The target was the cytotoxic translational repressor of a toxin-antitoxin stability system from Taylorella asinigenitalis. Its binding site comprised the N-terminal strand and a neighbouring helical surface.

Target sequence: MYTIYETDIFISKVDKLLSTEERLKLCSYLSLNPYIGDVIPASGGCRKFRWEINNTGKRAGLRVIYKINLMHGEIYLLYIYRKSEISNLKSKFIEGLVRRNNESQ

Starting nanobody: QVQLQESGGGLVQAGGSLRLSCAASGTTVSTNASGWYRQAPGKEREFVATINSGGSTYYADSVKGRFTISRDNAKNTVYLQMNSLKPEDTAVYYCAVLDFSGGARFYWGQGTQVTVSS

In silico complex, binder last:
């Protein structure tokens, strides 16, 4: 099982999107299913997956960006957003998320 | 290093009660969110109960009215009081903590077995 870290950016977004209960469910699910997300090309190994909130279907749900550190058994939750608000994340933005996470370690 | 140690599991007859404890070190239960999860053989781990930093509690429908999550801040311990136990409550029970200090972190305990005989 993996230890889950939330980055400062992830925290600022998730506080507005998920209750504590839903946040625990997200963390528990990802800890048990670390490879559920699709690899994002040219992102340095970031993954993206869909997350359903209470009464929202998958197509209207959330997207979670994360990265696995296999050497340390760690998962970093990097970003969370509503698909309805953001259709495409730029590769440069995702690179920035990874760079900030590496620097804060 | 965060460590979560569950205790209080065992064998109990249906209709009986158990109290599970989760002793935490390296994290503070009063300022963080804690939860109980369970995993029956061959099934996925499922949510049971949570208590947030403000003390609000939430329960799975299958345990609502029978189970109570609580904490003792002086002992840095989270509890699950389980009443009116049923054979379907048989599982390994896991404590979990979402620690908000620094960059929030999620941790699992090692688990304690609860077996409810009919």
């Amino acid at each position: 099982m993996y230890t889950i870290y939330e980055t400062d950016i992830f925290i600022s977004k998730v506080d507005k999107l998920l209750s504590t209960e839903e946040r625990l469910k997200l963390c528990s699910y990802l800890s048990l299913n670390p490879y559920i997300g699709d690899v994002i090309p040219a992102s340095g190994g970031c993954r993206k997956f869909r997350w359903e909130i209470n009464n929202t279907g998958k197509r209207a749900g959330l997207r979670v960006i994360y990265k696995i550190n296999l050497m340390h058994g760690e998962i970093y939750l990097l970003y969370i957003y509503r698909k309805s608000e953001i259709s495409n994340l730029k590769s440069k933005f995702i690179e920035g998320l990874v760079r900030r996470n590496n620097e804060s370690q | 290093q965060v460590q979560l140690q569950e205790s209080g599991g065992g064998l109990v007859q249906a209709g009986g009660s158990l109290r599970l404890s989760c002793a935490a070190s390296g994290t503070t239960v009063s300022t963080n969110a804690s939860g109980w999860y369970r995993q029956a053989p061959g099934k996925e781990r499922e949510f049971v109960a949570t208590i947030n930093s403000g003390g609000s509690t939430y329960y799975a429908d299958s345990v609502k009215g029978r189970f109570t999550i609580s904490r003792d801040n002086a002992k840095n311990t989270v509890y699950l009081q389980m009443n009116s136990l049923k054979p379907e409550d048989t599982a390994v029970y896991y404590c979990a903590v979402l620690d908000f200090s620094g960059g929030a972190r999620f941790y699992w305990g090692q688990g304690t077995q609860v077996t409810v005989s009919s």

All structures and binding outcomes here were computed, and none was measured. Numbering is sequential along each chain, with no antibody scheme applied.

In the starting model, the nanobody's CDR3 lay along the target strand, with backbone hydrogen bonds from Ala104 to target Glu6 and from Phe106 to target Ile4. CDR2 and framework side chains met the helix between target Glu21 and Leu32.

## Round 1: position 100

Leucine in place of Phe100 in CDR3 was predicted to be tolerated, with affinity about unchanged. The ring had rested against target Arg23, whereas leucine met Thr20, perhaps exchanging one modest contact for another. The starting design was retained.

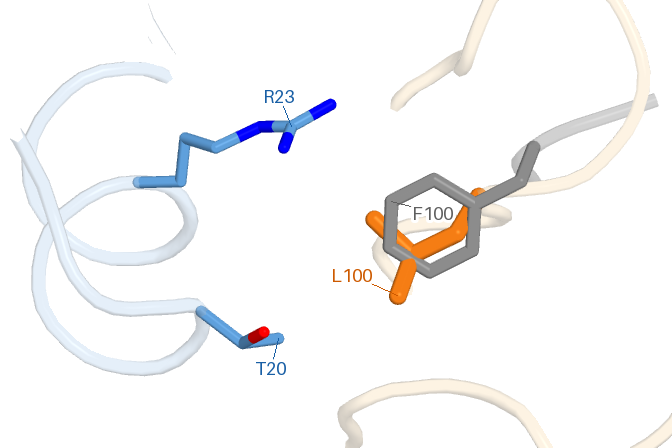
Leucine in place of Phe100 near target Thr20 and Arg23, with the old side chain gray, the new one orange and target residues blue. Dashes in these pictures mark polar contacts in a single prediction; the text counts only contacts that most of the models share.

## Round 2: position 98

With tryptophan in place of Leu98 in CDR3, predicted affinity decreased. Leucine had fitted against target Arg23 and Leu24, and the variant could not be placed reliably. The bulky indole may have crowded the helix, and Leu98 stayed.

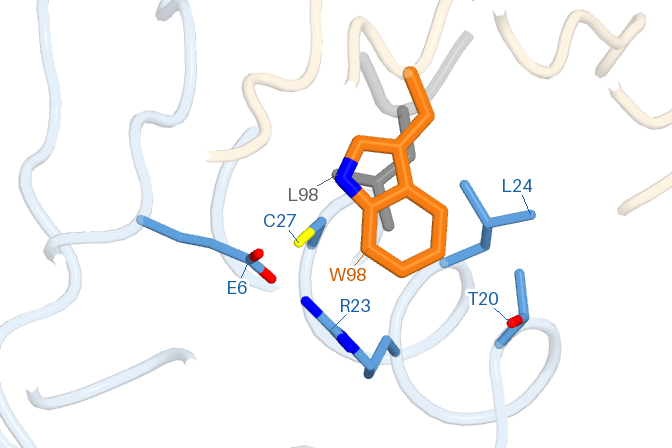
Tryptophan in place of Leu98, near target Arg23, Leu24 and Cys27.

## Round 3: positions 50 and 106

Isoleucine in place of Thr50 in CDR2, together with tyrosine in place of Phe106 in CDR3, was predicted to be damaging. Thr50 had touched target Leu24, while Phe106 bridged strand and helix through Ile4, Leu24, Cys27 and Ser28. No dependable binding geometry emerged, and the two effects could not be separated. Neither mutation was kept.

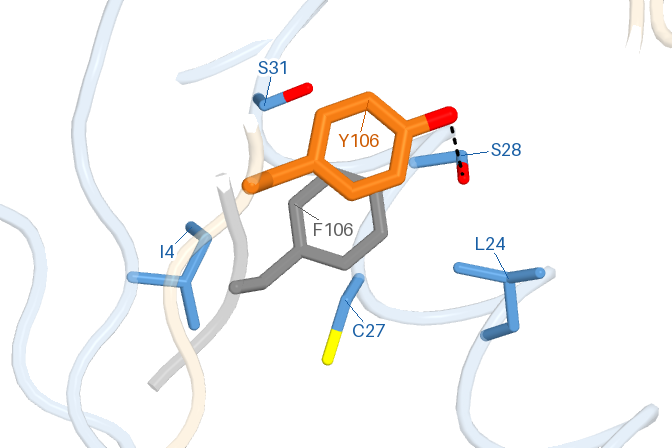
Tyrosine in place of Phe106, near target Ile4, Leu24 and Cys27.

## Round 4: positions 99 and 104

Glutamate in place of Asp99 and histidine in place of Ala104, both in CDR3, increased predicted affinity greatly. Aspartate had made no stable target contact, and the longer glutamate only grazed target Glu6. His104 preserved the backbone hydrogen bond to Glu6 and the contact with Ile11, but lacked alanine's packing against Glu6. Nanobody Leu98 also reached target Cys27.

These small shifts hardly explained the gain, though the loop may have settled more favourably. The pair became part of the best design so far.

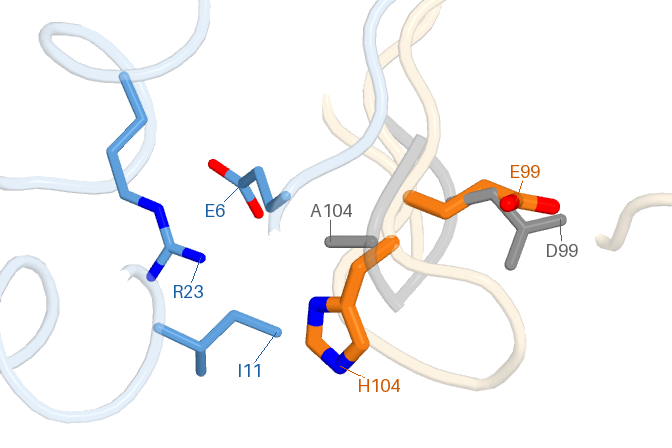
Glutamate in place of Asp99 and histidine in place of Ala104, near target Glu6, Ile11 and Arg23.

## Round 5: positions 106 and 107

Methionine in place of Phe106 and histidine in place of Tyr107, both in CDR3, were predicted to be highly damaging. Phe106 had by now added target Ser31 to its contacts, and Tyr107 lay against Thr3. With both rings replaced, the modelled arrangement became uncertain, leaving each mutation's share unclear. Both were discarded.

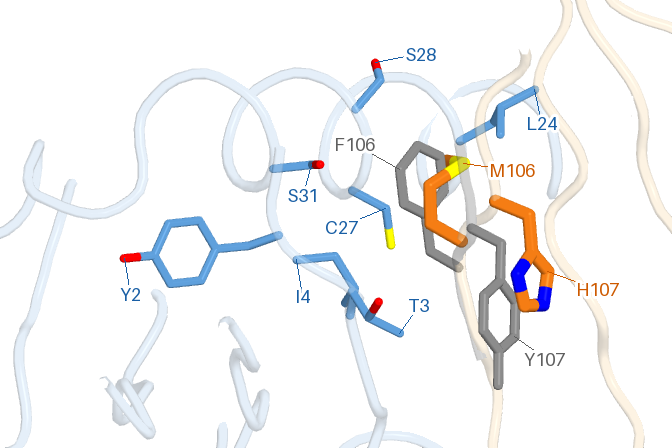
Methionine in place of Phe106 and histidine in place of Tyr107, near target Thr3, Ile4 and Cys27.

## Round 6: position 107

Phenylalanine in place of Tyr107 was predicted to be advantageous. Both rings leaned on target Thr3, so the contacts offered no clear explanation. The hydroxyl may have carried a desolvation cost with little in return. Phe107 joined the best design so far.

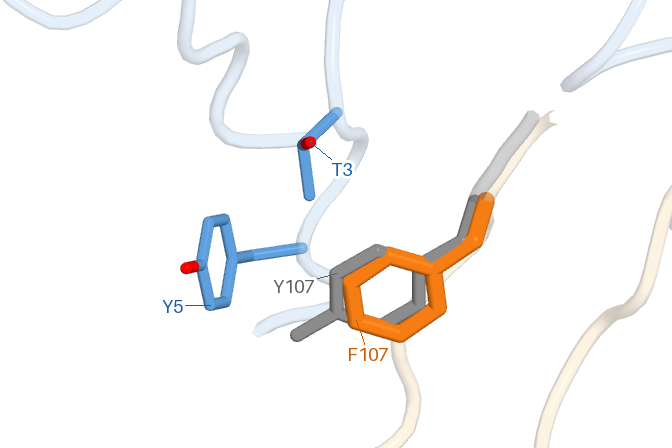
Phenylalanine in place of Tyr107, near target Thr3 and Tyr5.

## Round 7: positions 97 and 100

The CDR3 pair of leucine in place of Val97 and tyrosine in place of Phe100 decreased predicted affinity. Position 97 only brushed target Leu24 with either side chain. Phe100 had been touching both Thr20 and Arg23 of the target, while tyrosine kept only Arg23. That loss may have contributed, but so may the extra bulk at 97. The pair was dropped.

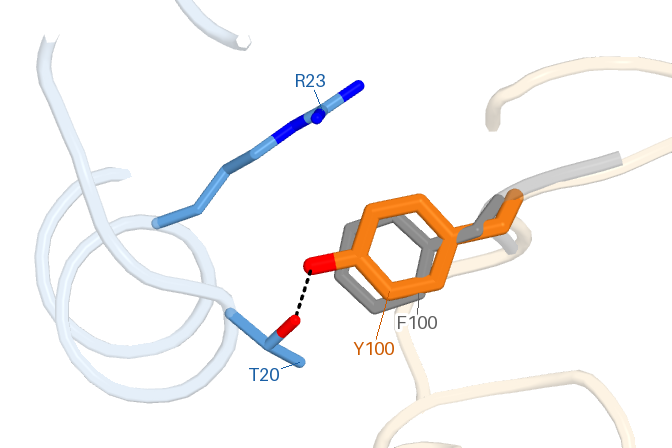
Tyrosine in place of Phe100, near target Thr20 and Arg23.

## Round 8: position 99

When aspartate was put back in place of Glu99, predicted affinity decreased sharply. The glancing contact with target Glu6 disappeared, as did the contact between nanobody Leu98 and target Cys27. His104 gained packing against target Glu6 and a hydrogen bond to Arg23, which evidently did not compensate.

This reversal showed that Glu99 mattered in the presence of His104. Since both side chains are acidic, the extra methylene presumably counted, perhaps by shaping the loop. Glu99 was retained.

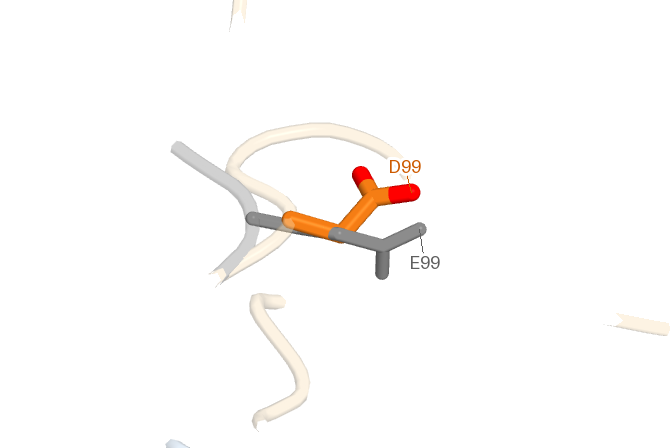
Aspartate in place of Glu99, with no target residue close enough to be drawn.

## Round 9: positions 106 and 107

Glutamine in place of Phe106, combined with tyrosine in place of Phe107, was predicted to be severely damaging, and no trustworthy complex was obtained. Glutamine offered a polar amide to the largely nonpolar patch around target Ile4, Leu24 and Cys27, while tyrosine undid the earlier mutation beside Thr3. Both could have contributed, and neither was adopted.

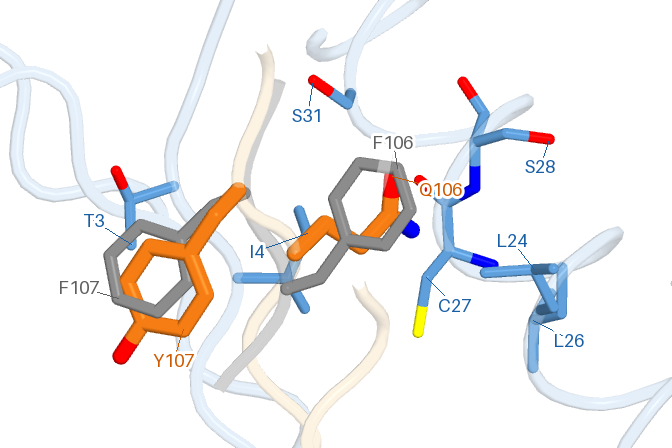
Glutamine in place of Phe106 and tyrosine in place of Phe107, laid onto the earlier design's pose near target Thr3, Ile4 and Leu24.

## Round 10: position 106

Predicted affinity decreased steeply with leucine in place of Phe106. Leucine still reached target Ile4 and Cys27, but lost Leu24, Ser28, Ser31 and the backbone hydrogen bond to Ile4. Nanobody Phe107 also left target Thr3, although framework Phe47 picked up target Lys25. Hydrophobicity alone seemed insufficient, and the broad ring may have helped hold CDR3 against the strand. Phe106 stayed.

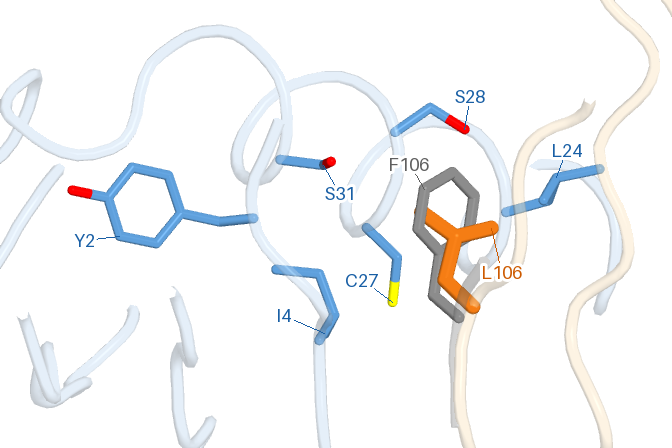
Leucine in place of Phe106, near target Ile4, Leu24 and Cys27.

## Round 11: positions 105 and 106

Together, isoleucine in place of Arg105 in CDR3 and valine in place of Phe106 were predicted to be very damaging. Arginine had lain against target Tyr5, and phenylalanine had spanned strand and helix. The variant had no convincing placement. Two shorter, beta-branched side chains probably covered this surface poorly, though their effects were not separated. Both were set aside.

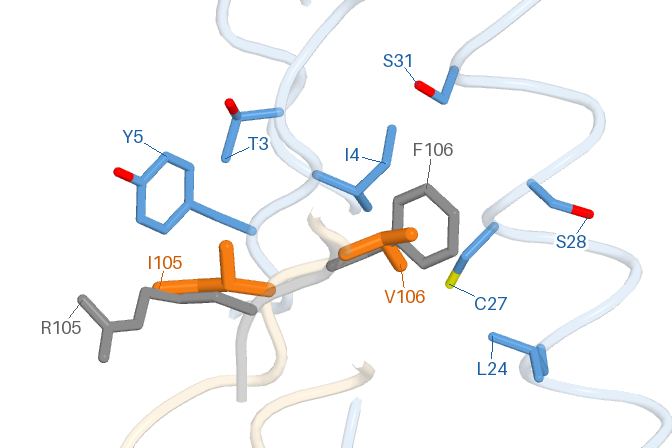
Isoleucine in place of Arg105 and valine in place of Phe106, near target Ile4, Tyr5 and Leu24.

## Round 12: position 106

Tyrosine in place of Phe106, this time alone, caused a large decrease in predicted affinity. The complex could no longer be modelled with confidence. Only a hydroxyl had been added, suggesting that the patch around target Ile4, Leu24 and Cys27 lacked room or a polar partner for it. Phenylalanine was kept.

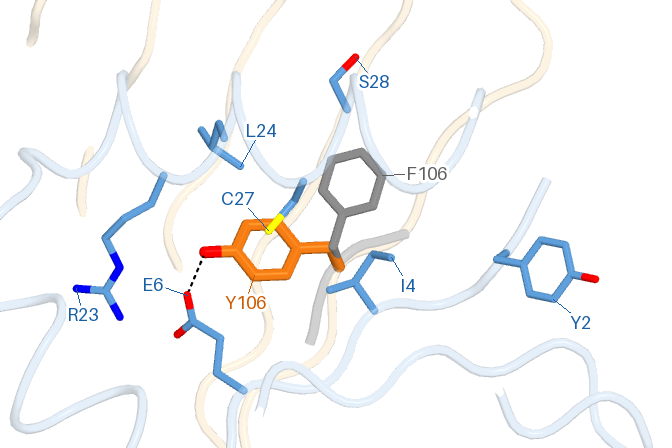
Tyrosine in place of Phe106, near target Ile4, Arg23, Leu24 and Cys27.

## Round 13: position 98

Valine in place of Leu98 was predicted to be strongly damaging. In the best design so far, leucine touched target Glu6, Arg23, Leu24 and Cys27, whereas the variant's position was unresolved. Valine was probably too short and tryptophan too large, pointing to a close size requirement. Leu98 remained.

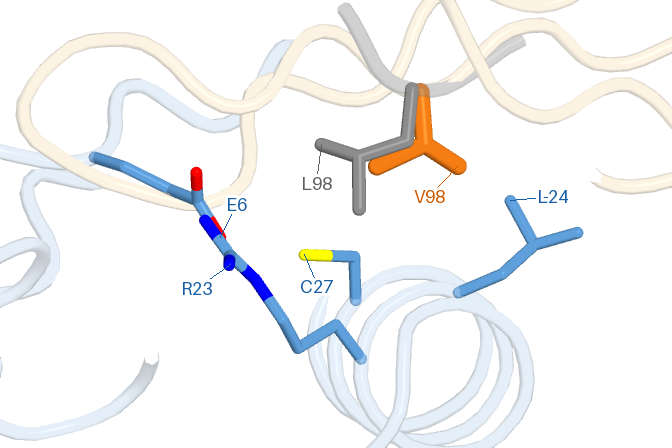
Valine in place of Leu98, laid onto the earlier design's pose near target Glu6, Arg23, Leu24 and Cys27.

## Round 14: position 53

With glutamate in place of Ser53 in CDR2, predicted affinity increased. Serine had no lasting contact with the target, but glutamate formed a hydrogen bond to Thr20, plausibly thanks to its longer reach. Framework Tyr94 also gained a contact with target Met1, while nanobody Leu98 lost target Cys27. Glu53 was carried into the best design so far.

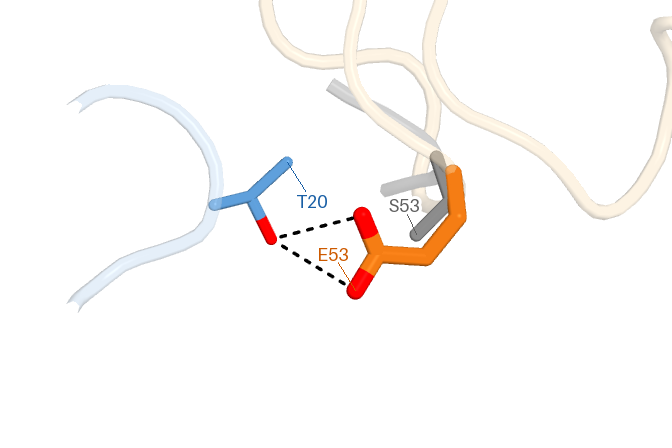
Glutamate in place of Ser53, near target Thr20.

## Round 15: position 100

Leucine in place of Phe100, now in the updated background, was predicted to be tolerated, with essentially no change. It kept target Thr20 and gave up Arg23, suggesting that neither the ring nor its Arg23 contact was essential. The design kept Phe100.

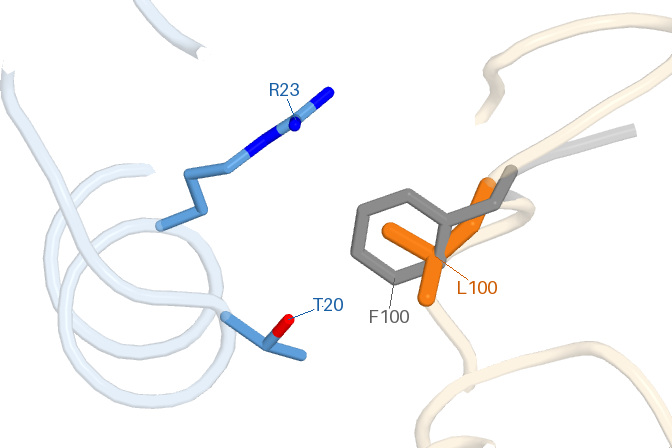
Leucine in place of Phe100, near target Thr20 and Arg23.

## Round 16: position 102

Arginine in place of Gly102 in CDR3 decreased predicted affinity. Neither residue engaged the target consistently, so contacts did not account for the result. The loop may have needed glycine's backbone freedom, and Gly102 was retained.

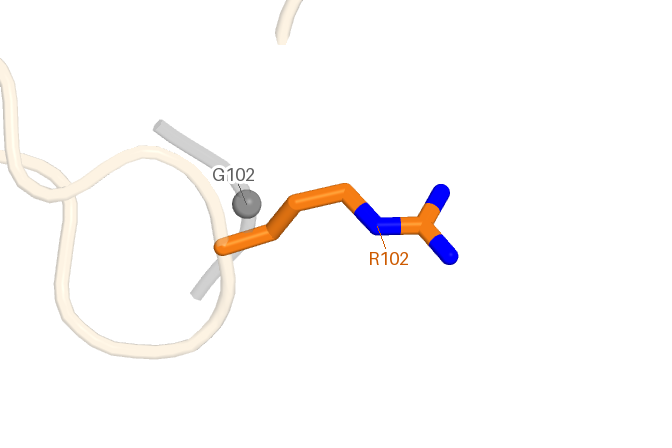
Arginine in place of Gly102, with no target residue close enough to be drawn.

## Round 17: position 105

Threonine in place of Arg105 brought a large decrease in predicted affinity. Both residues touched target Tyr5, leaving the cause uncertain. Arginine's long chain and positive charge can suit an aromatic face in ways that threonine cannot, which may explain the difference. Arg105 stayed.

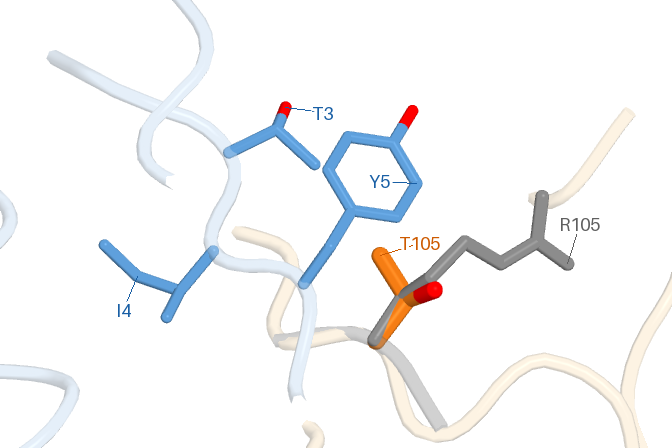
Threonine in place of Arg105, near target Thr3, Ile4 and Tyr5.

## Round 18: position 106

On its own, methionine in place of Phe106 was predicted to be highly damaging and gave no reliable model of the complex. Although hydrophobic, its flexible chain probably could not reproduce the flat ring's fit between target Ile4 and the helix. The mutation was not kept.

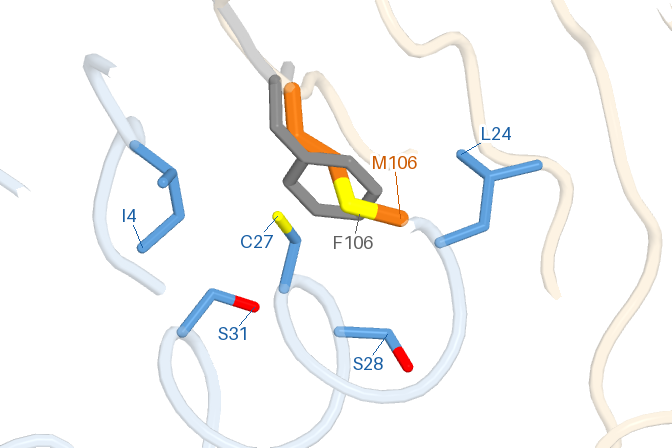
Methionine in place of Phe106, near target Ile4, Leu24, Cys27, Ser28 and Ser31.

## The resulting design

The best design overall came from round 14 and differed from the start by Glu53, Glu99, His104 and Phe107. Its predicted affinity was far higher, and its interface was modelled with confidence.

Final nanobody: QVQLQESGGGLVQAGGSLRLSCAASGTTVSTNASGWYRQAPGKEREFVATINEGGSTYYADSVKGRFTISRDNAKNTVYLQMNSLKPEDTAVYYCAVLEFSGGHRFFWGQGTQVTVSS

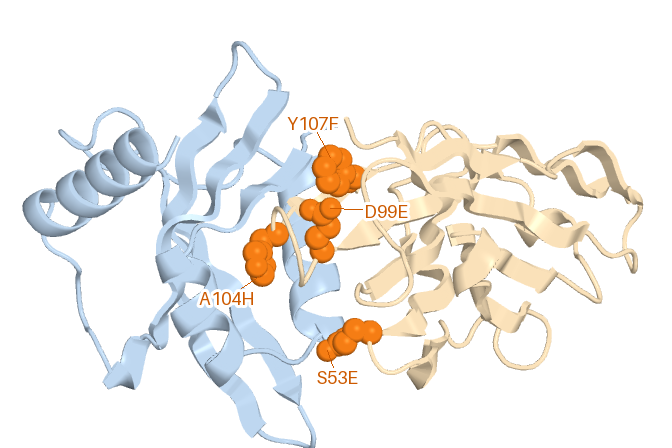
The whole final complex, with the target pale blue, the nanobody pale orange and the side chains that differ from the start as orange spheres.

## What the predictions favoured

The predictions favoured a CDR3 that paired with the target strand through backbone hydrogen bonds at Ile4 and Glu6 while covering the adjacent helix. Nanobody position 106 needed phenylalanine, bridging target Ile4, Leu24, Cys27, Ser28 and Ser31. Leucine suited position 98 against target Arg23 and Leu24, arginine suited 105 against Tyr5, and phenylalanine was preferred to tyrosine at 107 against Thr3.

Glutamate was favoured at 53, within hydrogen-bonding reach of target Thr20, and at 99 alongside His104, whose own contribution was never isolated. Position 100 accepted phenylalanine or leucine. Framework Tyr37, Arg45 and Trp108 covered target Ser28, Ser31 and Leu32, but were never varied.

The changes to avoid were aliphatic or hydroxyl-bearing replacements for Phe106, a much larger or a shorter side chain at 98, aspartate at 99, threonine at 105 and arginine in place of Gly102.